# Substitutions in a nanobody designed against FlbD

The target is the bacterial flagellar protein FlbD.

Target sequence: MIKLTRLNHSELYLNPDLIKTLEETPDTVITLLNDDHYLVRERVEEIIEKIVAYRVRILHQSRQQ

Starting nanobody, numbered sequentially: EVQLVESGGGVVQPGGSLRLSCAASGFAISKNLMYWYRQAAGIERELIASITNFGRIDYVDSVKGRFTISRDNSENTMYLQMNSLRAEDTGLYYCAARIHWPGAPRAPVYWGQGTLVTVSS

Co-folded model of the target and the binder:
Amino acid sequence: MIKLTRLNHSELYLNPDLIKTLEETPDTVITLLNDDHYLVRERVEEIIEKIVAYRVRILHQSRQQ
Amino acid sequence: EVQLVESGGGVVQPGGSLRLSCAASGFAISKNLMYWYRQAAGIERELIASITNFGRIDYVDSVKGRFTISRDNSENTMYLQMNSLRAEDTGLYYCAARIHWPGAPRAPVYWGQGTLVTVSS
């Protein structure tokens, strides 16, 4: 799960494996595999950083088991 | 041809109400991500409300509880009901649509011309 921020500043925890596309025009929209959408305050670059960090944590945990 | 035509703007006193309309043609609003933006003089456009193709509605904090987004799919029209209006709500209000065309790699955003809302005593 990665932590994101909705337009009203409420928290959204999203499984990044469900993301199809990330676009900014000008606001950040996440399109899911089922074609649903979430609007978030983070920029695409920040979301990519969170996805990378999430996957690094998973790999580290699997190697320690 | 995609067109978005806003209407319903005007001059109101603080605490008043307005209902904005966004009449759409060339696509179905029920199948696309729809937005309301506003722009005060000298600042960037601000996203204030959205409704997704699945019906998820989001508002920014400054309008939550005062503004209500809705749509009438039979009229292909989106609305913004604005209550408890404040001077800070003054600006040009735009509707926008993110439309995913078949075969397109990206979903472009289309804009209306805007409707002016002025909140003054």
């Amino acid at each position: 799960m990665i932590k994101l921020t909705r337009l009203n500043h409420s928290e959204l925890y999203l499984n990044p494996d469900l993301i199809k596309t990330l676009e900014e025009t000008p606001d950040t929209v996440i399109t899911l595999l089922n074609d649903d959408h979430y609007l978030v305050r983070e920029r695409v670059e920040e979301i990519i950083e969170k996805i990378v960090a999430y996957r690094v944590r998973i790999l580290h945990q699997s190697r320690q088991q | 041809e995609v067109q978005l035509v806003e209407s319903g703007g005007g001059v109101v006193q603080p605490g008043g109400s307005l209902r904005l309309s966004c009449a759409a043609s060339g696509f179905a609003i029920s199948k696309n991500l729809m937005y309301w933006y506003r722009q005060a003089a000298g600042i960037e456009r601000e996203l204030i409300a959205s409704i997704t193709n699945f019906g998820r509605i989001d508002y920014v904090d400054s309008v939550k509880g005062r503004f209500t987004i809705s749509r009438d799919n039979s009229e292909n029209t989106m609305y913004l009901q604005m209550n408890s209006l404040r001077a800070e709500d003054t600006g040009l209000y735009y509707c926008a649509a993110r439309i995913h065309w078949p075969g397109a790699p990206r979903a472009p955003v289309y804009w209306g011309q805007g409707t002016l809302v002025t909140v003054s005593s």

All structures and outcomes here are computed predictions, untested by experiment.

## Round 1: R56K

The binder's Arg56, in CDR2, forms a salt bridge with target Asp36, hydrogen-bonds to Tyr38 and the His37 backbone, and rests against Tyr38, close to the like-charged Arg6. What's the binding verdict on R56K?

Unfavorable: predicted binding is weaker, so the starting design remains the incumbent. The complex cannot be modelled reliably, but lysine probably cannot reproduce the bonding of arginine's broad guanidinium group.

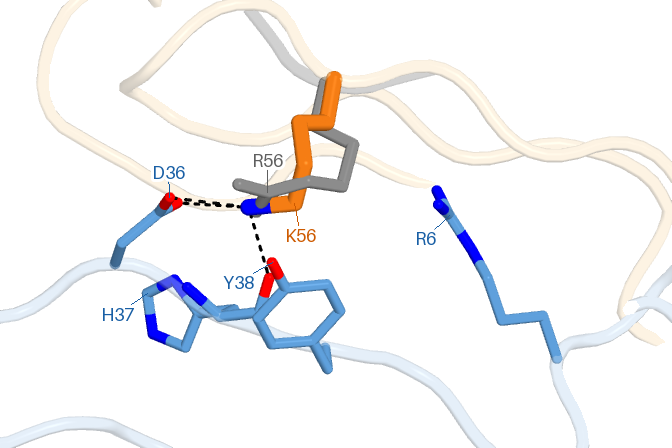
R56K, with the old side chain gray, the new one orange, and target Arg6, Asp36, His37 and Tyr38 blue. Only one of the repeated predictions is pictured each time, with dashes for its possible hydrogen bonds; a bond that most other predictions lack is treated as absent in the text.

## Round 2: F54K and P105R

In the binder, Phe54 of CDR2 lies against target Asp36, while Pro105 of CDR3 makes no lasting contact. Does this pair hurt or help binding?

It helps, in the prediction, and both substitutions enter the incumbent. Lys54 still lies against Asp36, Arg105 finds no steady partner, and binder Arg98 loses its hydrogen bond to target Thr25. Added positive charge may suit the nearby acidic target residues, though neither substitution can be credited alone.

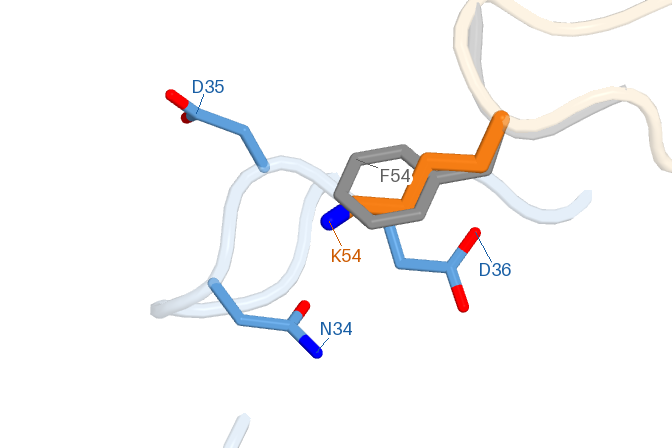
F54K beside target Asn34, Asp35 and Asp36.

## Round 3: D58E

Asp58, in the binder's CDR2, forms a salt bridge with target Arg6 and touches Leu7. What does D58E do to binding?

It impairs predicted binding. Glu58 keeps the salt bridge but leaves Leu7, and the backbone hydrogen bond between binder Tyr59 and target Asn8 disappears. The extra methylene may nudge these segments apart.

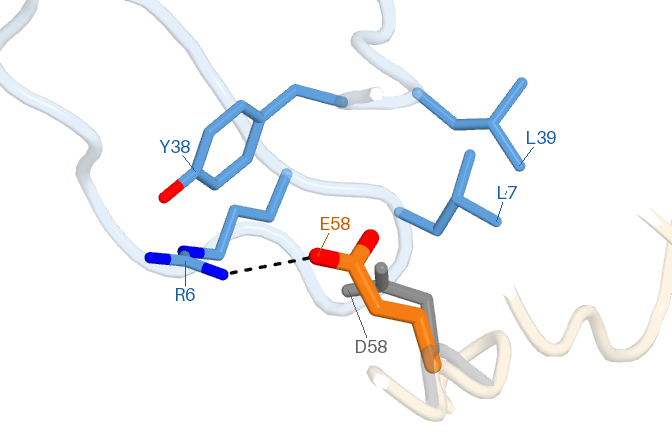
D58E with target Arg6, Leu7, Tyr38 and Leu39.

## Round 4: N53H

The binder's Asn53, in CDR2, hydrogen-bonds to target His37 and the Asp35 backbone. True or false: N53H would boost affinity?

False; predicted affinity stays about level, and the incumbent is kept. His53 only grazes target Asp35, Asp36 and His37, suggesting that the asparagine's bonds add little net benefit.

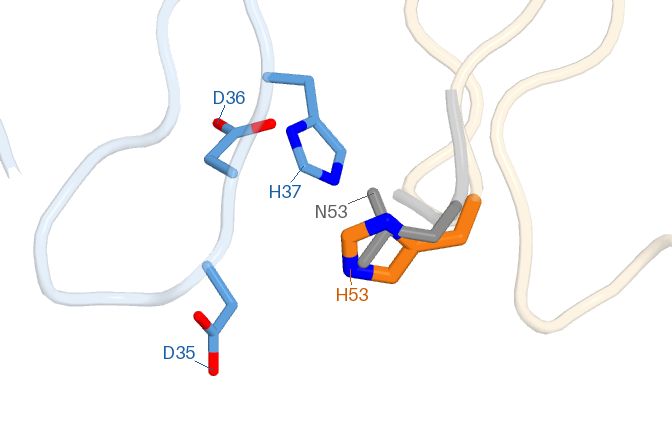
N53H near target Asp35, Asp36 and His37.

## Round 5: T52H and K54Y

In the binder's CDR2, Thr52 sits against target His37 and Lys54 against Asp36. What's the verdict on T52H with K54Y?

Strongly unfavorable: computed binding is much weaker, with no dependable bound arrangement. Two new rings might crowd this patch, and a positive charge is lost, but the effects cannot be separated.

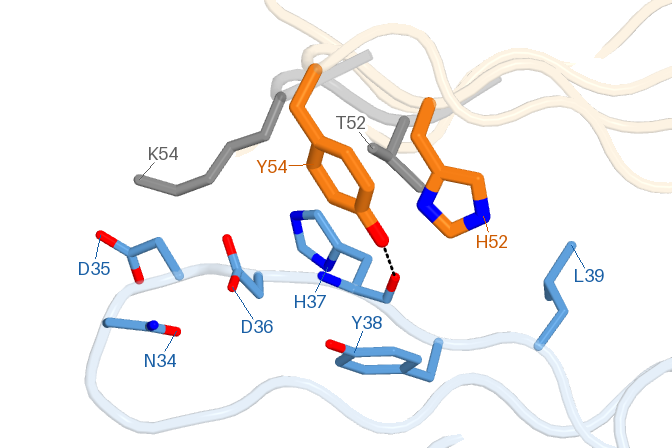
T52H and K54Y with the target stretch from Asn34 to Leu39.

## Round 6: S50L

The binder's Ser50, in CDR2, just brushes target Leu7 and Leu39. Does S50L hurt or help binding?

It hurts predicted binding badly. Leucine looks a natural match for these hydrophobic neighbors, yet the binder can no longer be placed with confidence. The branched side chain may fit poorly where serine sat.

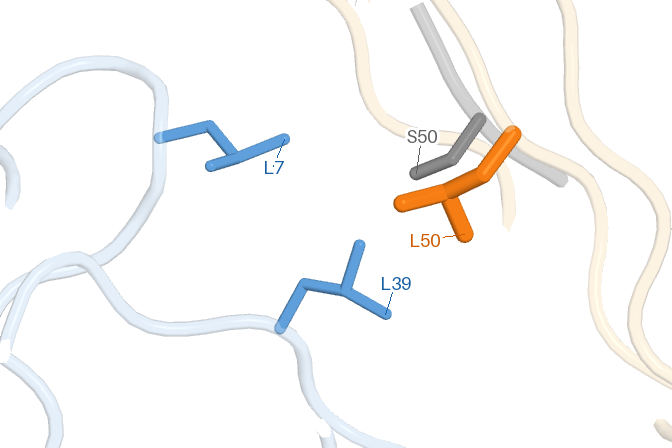
S50L beside target Leu7 and Leu39.

## Round 7: L33W and Y59M

Binder Leu33, in CDR1, nestles against target Val29 and Leu39, while Tyr59, in CDR2, shares a backbone hydrogen bond with target Asn8. What do these substitutions do to binding?

They severely impair modelled binding, leaving no trustworthy contacts to inspect. Tryptophan may be too bulky for this hydrophobic patch, although Y59M could also contribute.

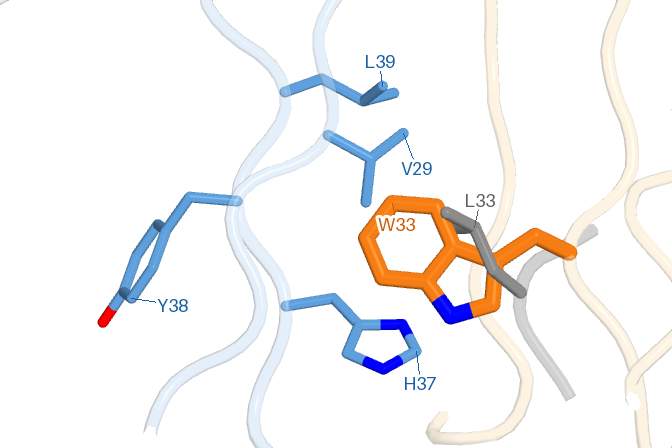
L33W with target Val29, His37, Tyr38 and Leu39.

## Round 8: P108V

Pro108, in the binder's CDR3, has no stable contact with the target. True or false: P108V would boost affinity?

True, predicted affinity rises sharply, and this design becomes the incumbent. Val108 has no stable contact either, but binder Tyr35 and Arg98 gain hydrogen bonds to target Thr25, while binder Tyr37 stops packing against target Asp27. Removing proline's backbone constraint may let CDR3 settle more favorably.

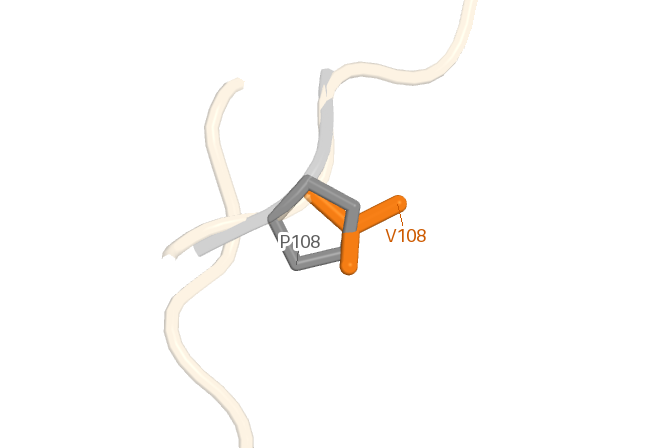
P108V, with no target residue close enough to draw.

## Round 9: K54F and R98H

Binder Lys54 touches target Asp36. Arg98, in CDR3, forms a salt bridge with target Glu23, hydrogen-bonds to Thr25 and His37, and leans on Thr25 and Val29. What's the verdict on this pair?

Unfavorable: weaker binding is predicted. Phe54 still touches Asp36, and His98 keeps Val29 but offers Glu23 only a hydrogen bond. Binder Leu33 gains target His37, while Tyr35 and Tyr37 let go of target Thr25 and Pro26, respectively. Losing positive charge beside acidic residues is a plausible cause.

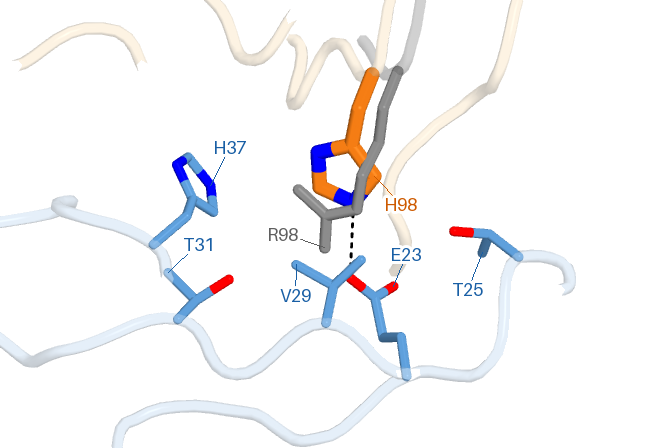
R98H among target Glu23, Thr25, Val29 and His37.

## Round 10: R98Y

The binder's Arg98 spans target Glu23, Thr25, Val29 and His37. Does R98Y alone hurt or help binding?

It hurts computed binding. Tyr98 lies against Glu23, Val29 and His37 and hydrogen-bonds to Glu23, while the surrounding contacts change as in round 9. A neutral ring apparently cannot replace arginine's salt bridge and polar reach.

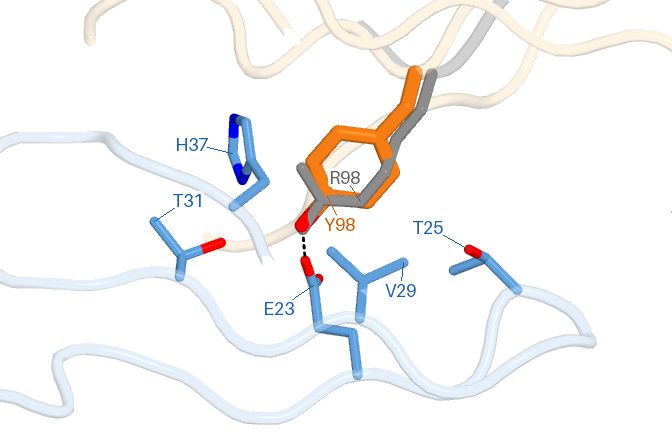
R98Y among target Glu23, Thr25, Val29 and His37.

## Round 11: R56Y

Binder Arg56 engages target Asp36, His37 and Tyr38 despite the nearby positive charge of Arg6. What does R56Y do to binding?

It greatly impairs predicted binding. Tyr56 merely skims Arg6. Binder Asn53 and Arg98 lose their hydrogen bonds to target His37, and Asn53 also releases Asp35. Binder Lys54 picks up a salt bridge to Asp36, seemingly too little to replace the network around arginine.

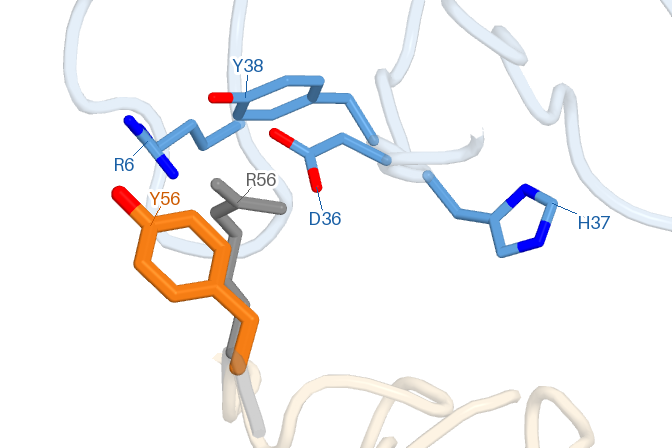
R56Y with target Arg6, Asp36, His37 and Tyr38.

## Round 12: K54L

The binder's Lys54 rests on target Asp36. True or false: K54L would boost affinity?

False; expected affinity goes down. Leu54 rests on Asp36 too, so the contacts do not explain the drop. Lysine may supply longer-range attraction to target Asp35 and Asp36.

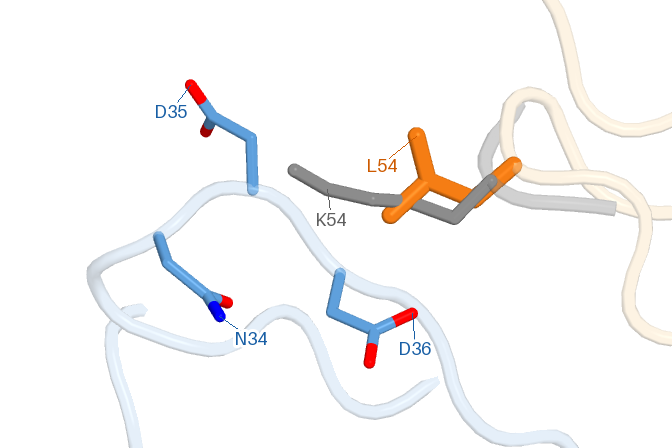
K54L beside target Asn34, Asp35 and Asp36.

## Round 13: R56V

The long side chain of binder Arg56 reaches target Asp36, His37 and Tyr38. What's the binding verdict on R56V?

Very unfavorable: predicted binding is far weaker. Val56 scarcely meets target Arg6, and binder Asn53 and Arg98 lose their bonds to His37, although Lys54 again pairs with Asp36. Short and nonpolar, valine presumably leaves arginine's partners poorly satisfied.

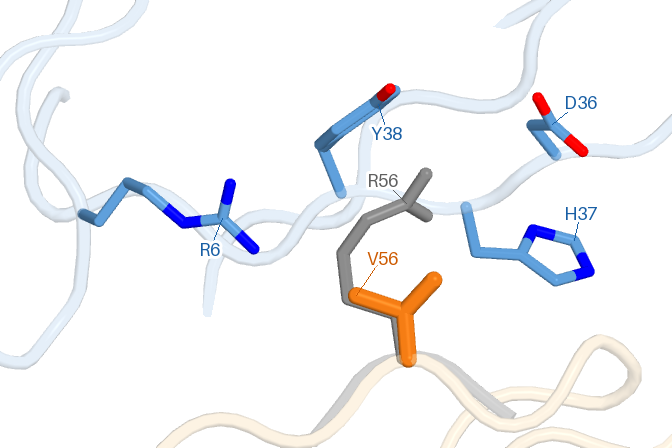
R56V with target Arg6, Asp36, His37 and Tyr38.

## Round 14: R56K and R98F

Binder Arg56 and Arg98 form salt bridges with target Asp36 and Glu23, respectively, and each bonds to His37. Does this pair of substitutions hurt or help?

It hurts modelled binding severely, and the binder shifts position. Lys56 still reaches the His37 backbone and Tyr38, and Phe98 lies against Glu23, Val29 and His37, but neither forms a salt bridge, which probably matters. Binder Tyr35 and Tyr37 also lose target Thr25 and Pro26.

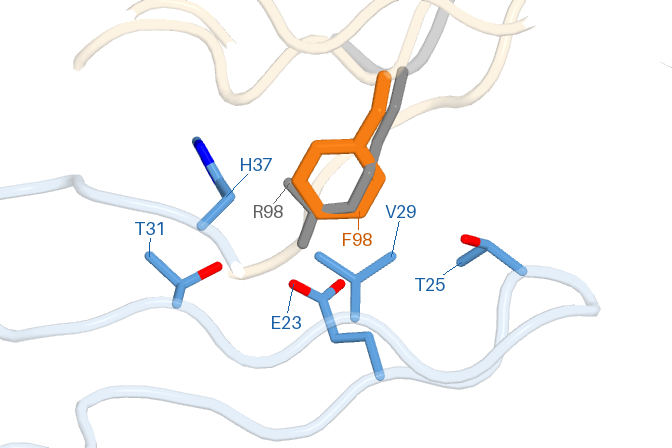
R98F among target Glu23, Thr25, Val29 and His37.

## Round 15: S50Y and R106N

Binder Ser50 lightly touches target Leu7 and Leu39, and Arg106, in CDR3, grazes target Glu23. What do these substitutions do to binding?

They impair predicted binding. Tyr50 packs against both leucines and bonds to the Leu39 backbone, while Asn106 still grazes Glu23. Binder Leu33, Thr52 and Asp58 gain contacts, but Tyr35 and Tyr37 lose target Thr25 and Pro26. The ring may improve one patch at another's expense, or the lost charge may matter.

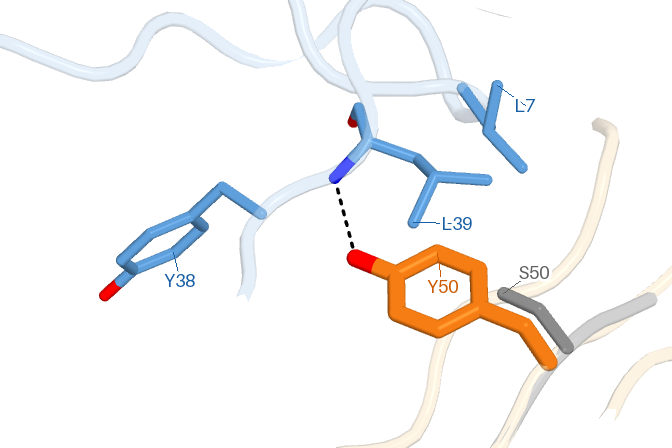
S50Y beside target Leu7, Tyr38 and Leu39.

## Round 16: D58F

Binder Asp58 pairs with the charge of target Arg6 and sits against Leu7. True or false: D58F would boost affinity?

False; computed affinity falls steeply, and no convincing complex emerges. Together with D58E, this suggests that the position needs both negative charge and a short side chain.

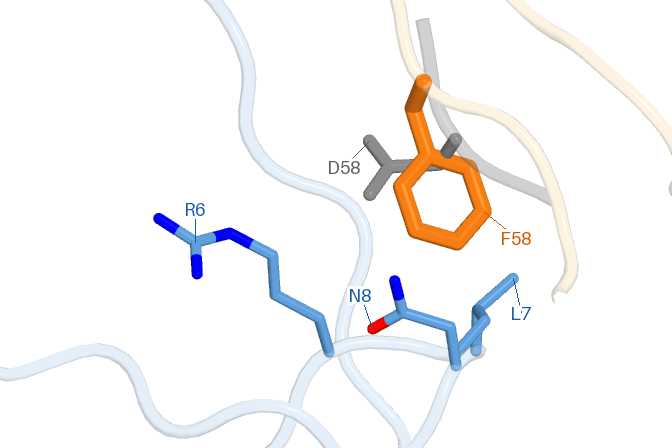
D58F near target Arg6, Leu7 and Asn8.

## Round 17: I57D and R105L

The binder's Ile57, in CDR2, makes glancing contact with target Arg6, as Arg105 now does with target Glu23. What's the verdict on this pair?

Highly unfavorable: much weaker binding is predicted. Neither new residue holds a contact. Binder Asp58 gains a bond to the target's Leu7 backbone, while Tyr35 and Tyr37 lose target Thr25 and Pro26. Both substitutions make the binder more negative, which may suit this largely acidic site poorly.

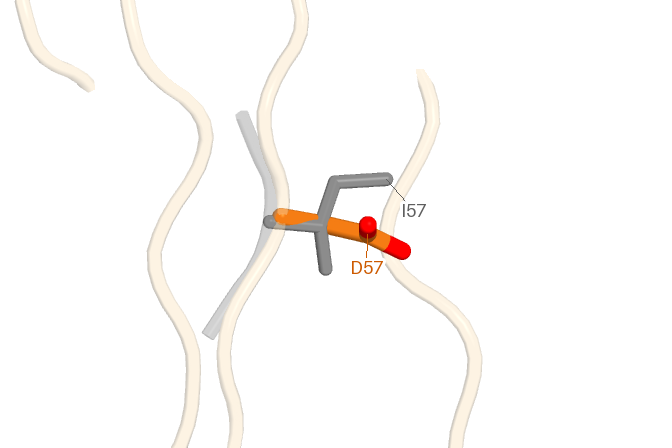
I57D, with no target residue near enough to show.

## Round 18: K54L and R105N

Binder Lys54 lies on target Asp36, and Arg105 just reaches target Glu23. Do these substitutions hurt or help binding?

They hurt, according to the prediction. Leu54 keeps the Asp36 contact, while Asn105 has no steady partner. Reduced positive charge is again a likely factor, but K54L is unfavorable alone, so the role of R105N is unclear.

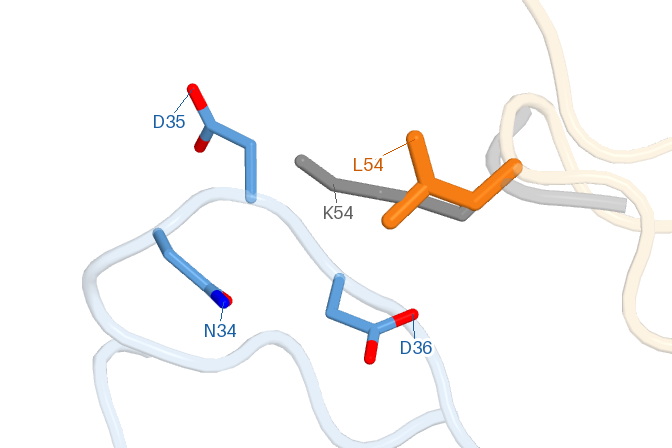
K54L with target Asn34, Asp35 and Asp36.

## Round 19: Y35S

The binder's Tyr35, in CDR1, hydrogen-bonds to the side chain and backbone of target Thr25 and leans on Leu39. What does Y35S do to binding?

It leaves predicted binding essentially unchanged, and the incumbent stays. Ser35 makes no lasting contact, so Tyr35's bonds, gained and lost in earlier rounds, may reflect how the binder sits more than they hold it there.

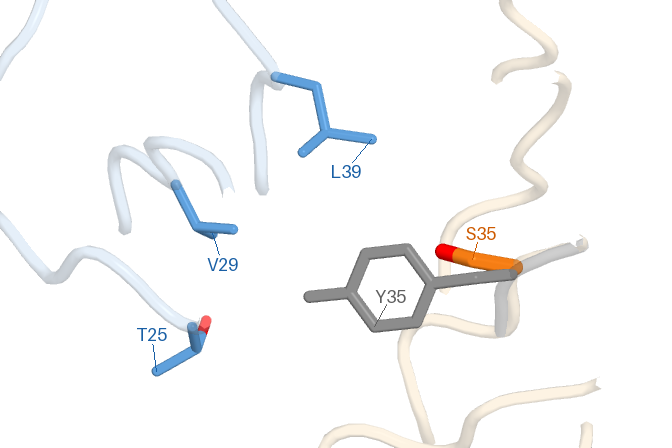
Y35S near target Thr25, Val29 and Leu39.

## What FlbD wants from a binder

The best design carries F54K, P105R and P108V. It is predicted to bind far better than the starting nanobody, with moderate confidence in its interface.

Final sequence: EVQLVESGGGVVQPGGSLRLSCAASGFAISKNLMYWYRQAAGIERELIASITNKGRIDYVDSVKGRFTISRDNSENTMYLQMNSLRAEDTGLYYCAARIHWPGARRAVVYWGQGTLVTVSS

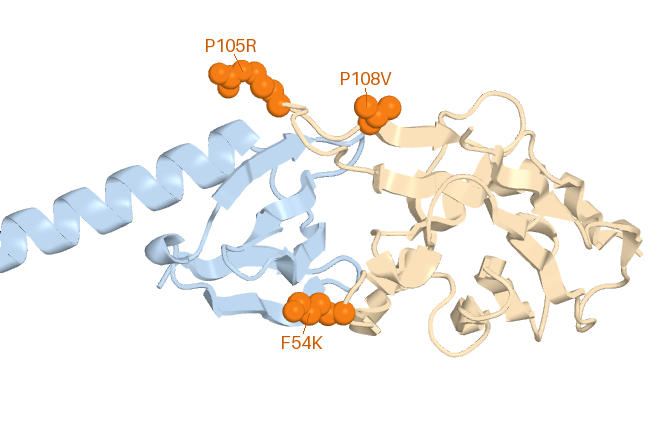
The final complex, with the target pale blue, the binder pale orange and the substituted side chains as orange spheres.

The predictions favor an interface built on precisely placed binder charges: Arg56 facing target Asp36, His37 and Tyr38, Arg98 facing target Glu23 and Thr25, and the short Asp58 facing target Arg6. They also prefer lysine to leucine at binder position 54 and valine to proline at 108. Keeping the binder's small Ser50 is favored, as is keeping Leu33, Thr52 and Arg105, although evidence for those three comes only from paired substitutions. Binder positions 35 and 53 each tolerate the replacement tried.

The predictions argue against removing positive charge near the target's acidic residues, adding bulk at binder positions 33, 50 or 52, and assuming that charge-preserving substitutions at 56 or 58 are harmless.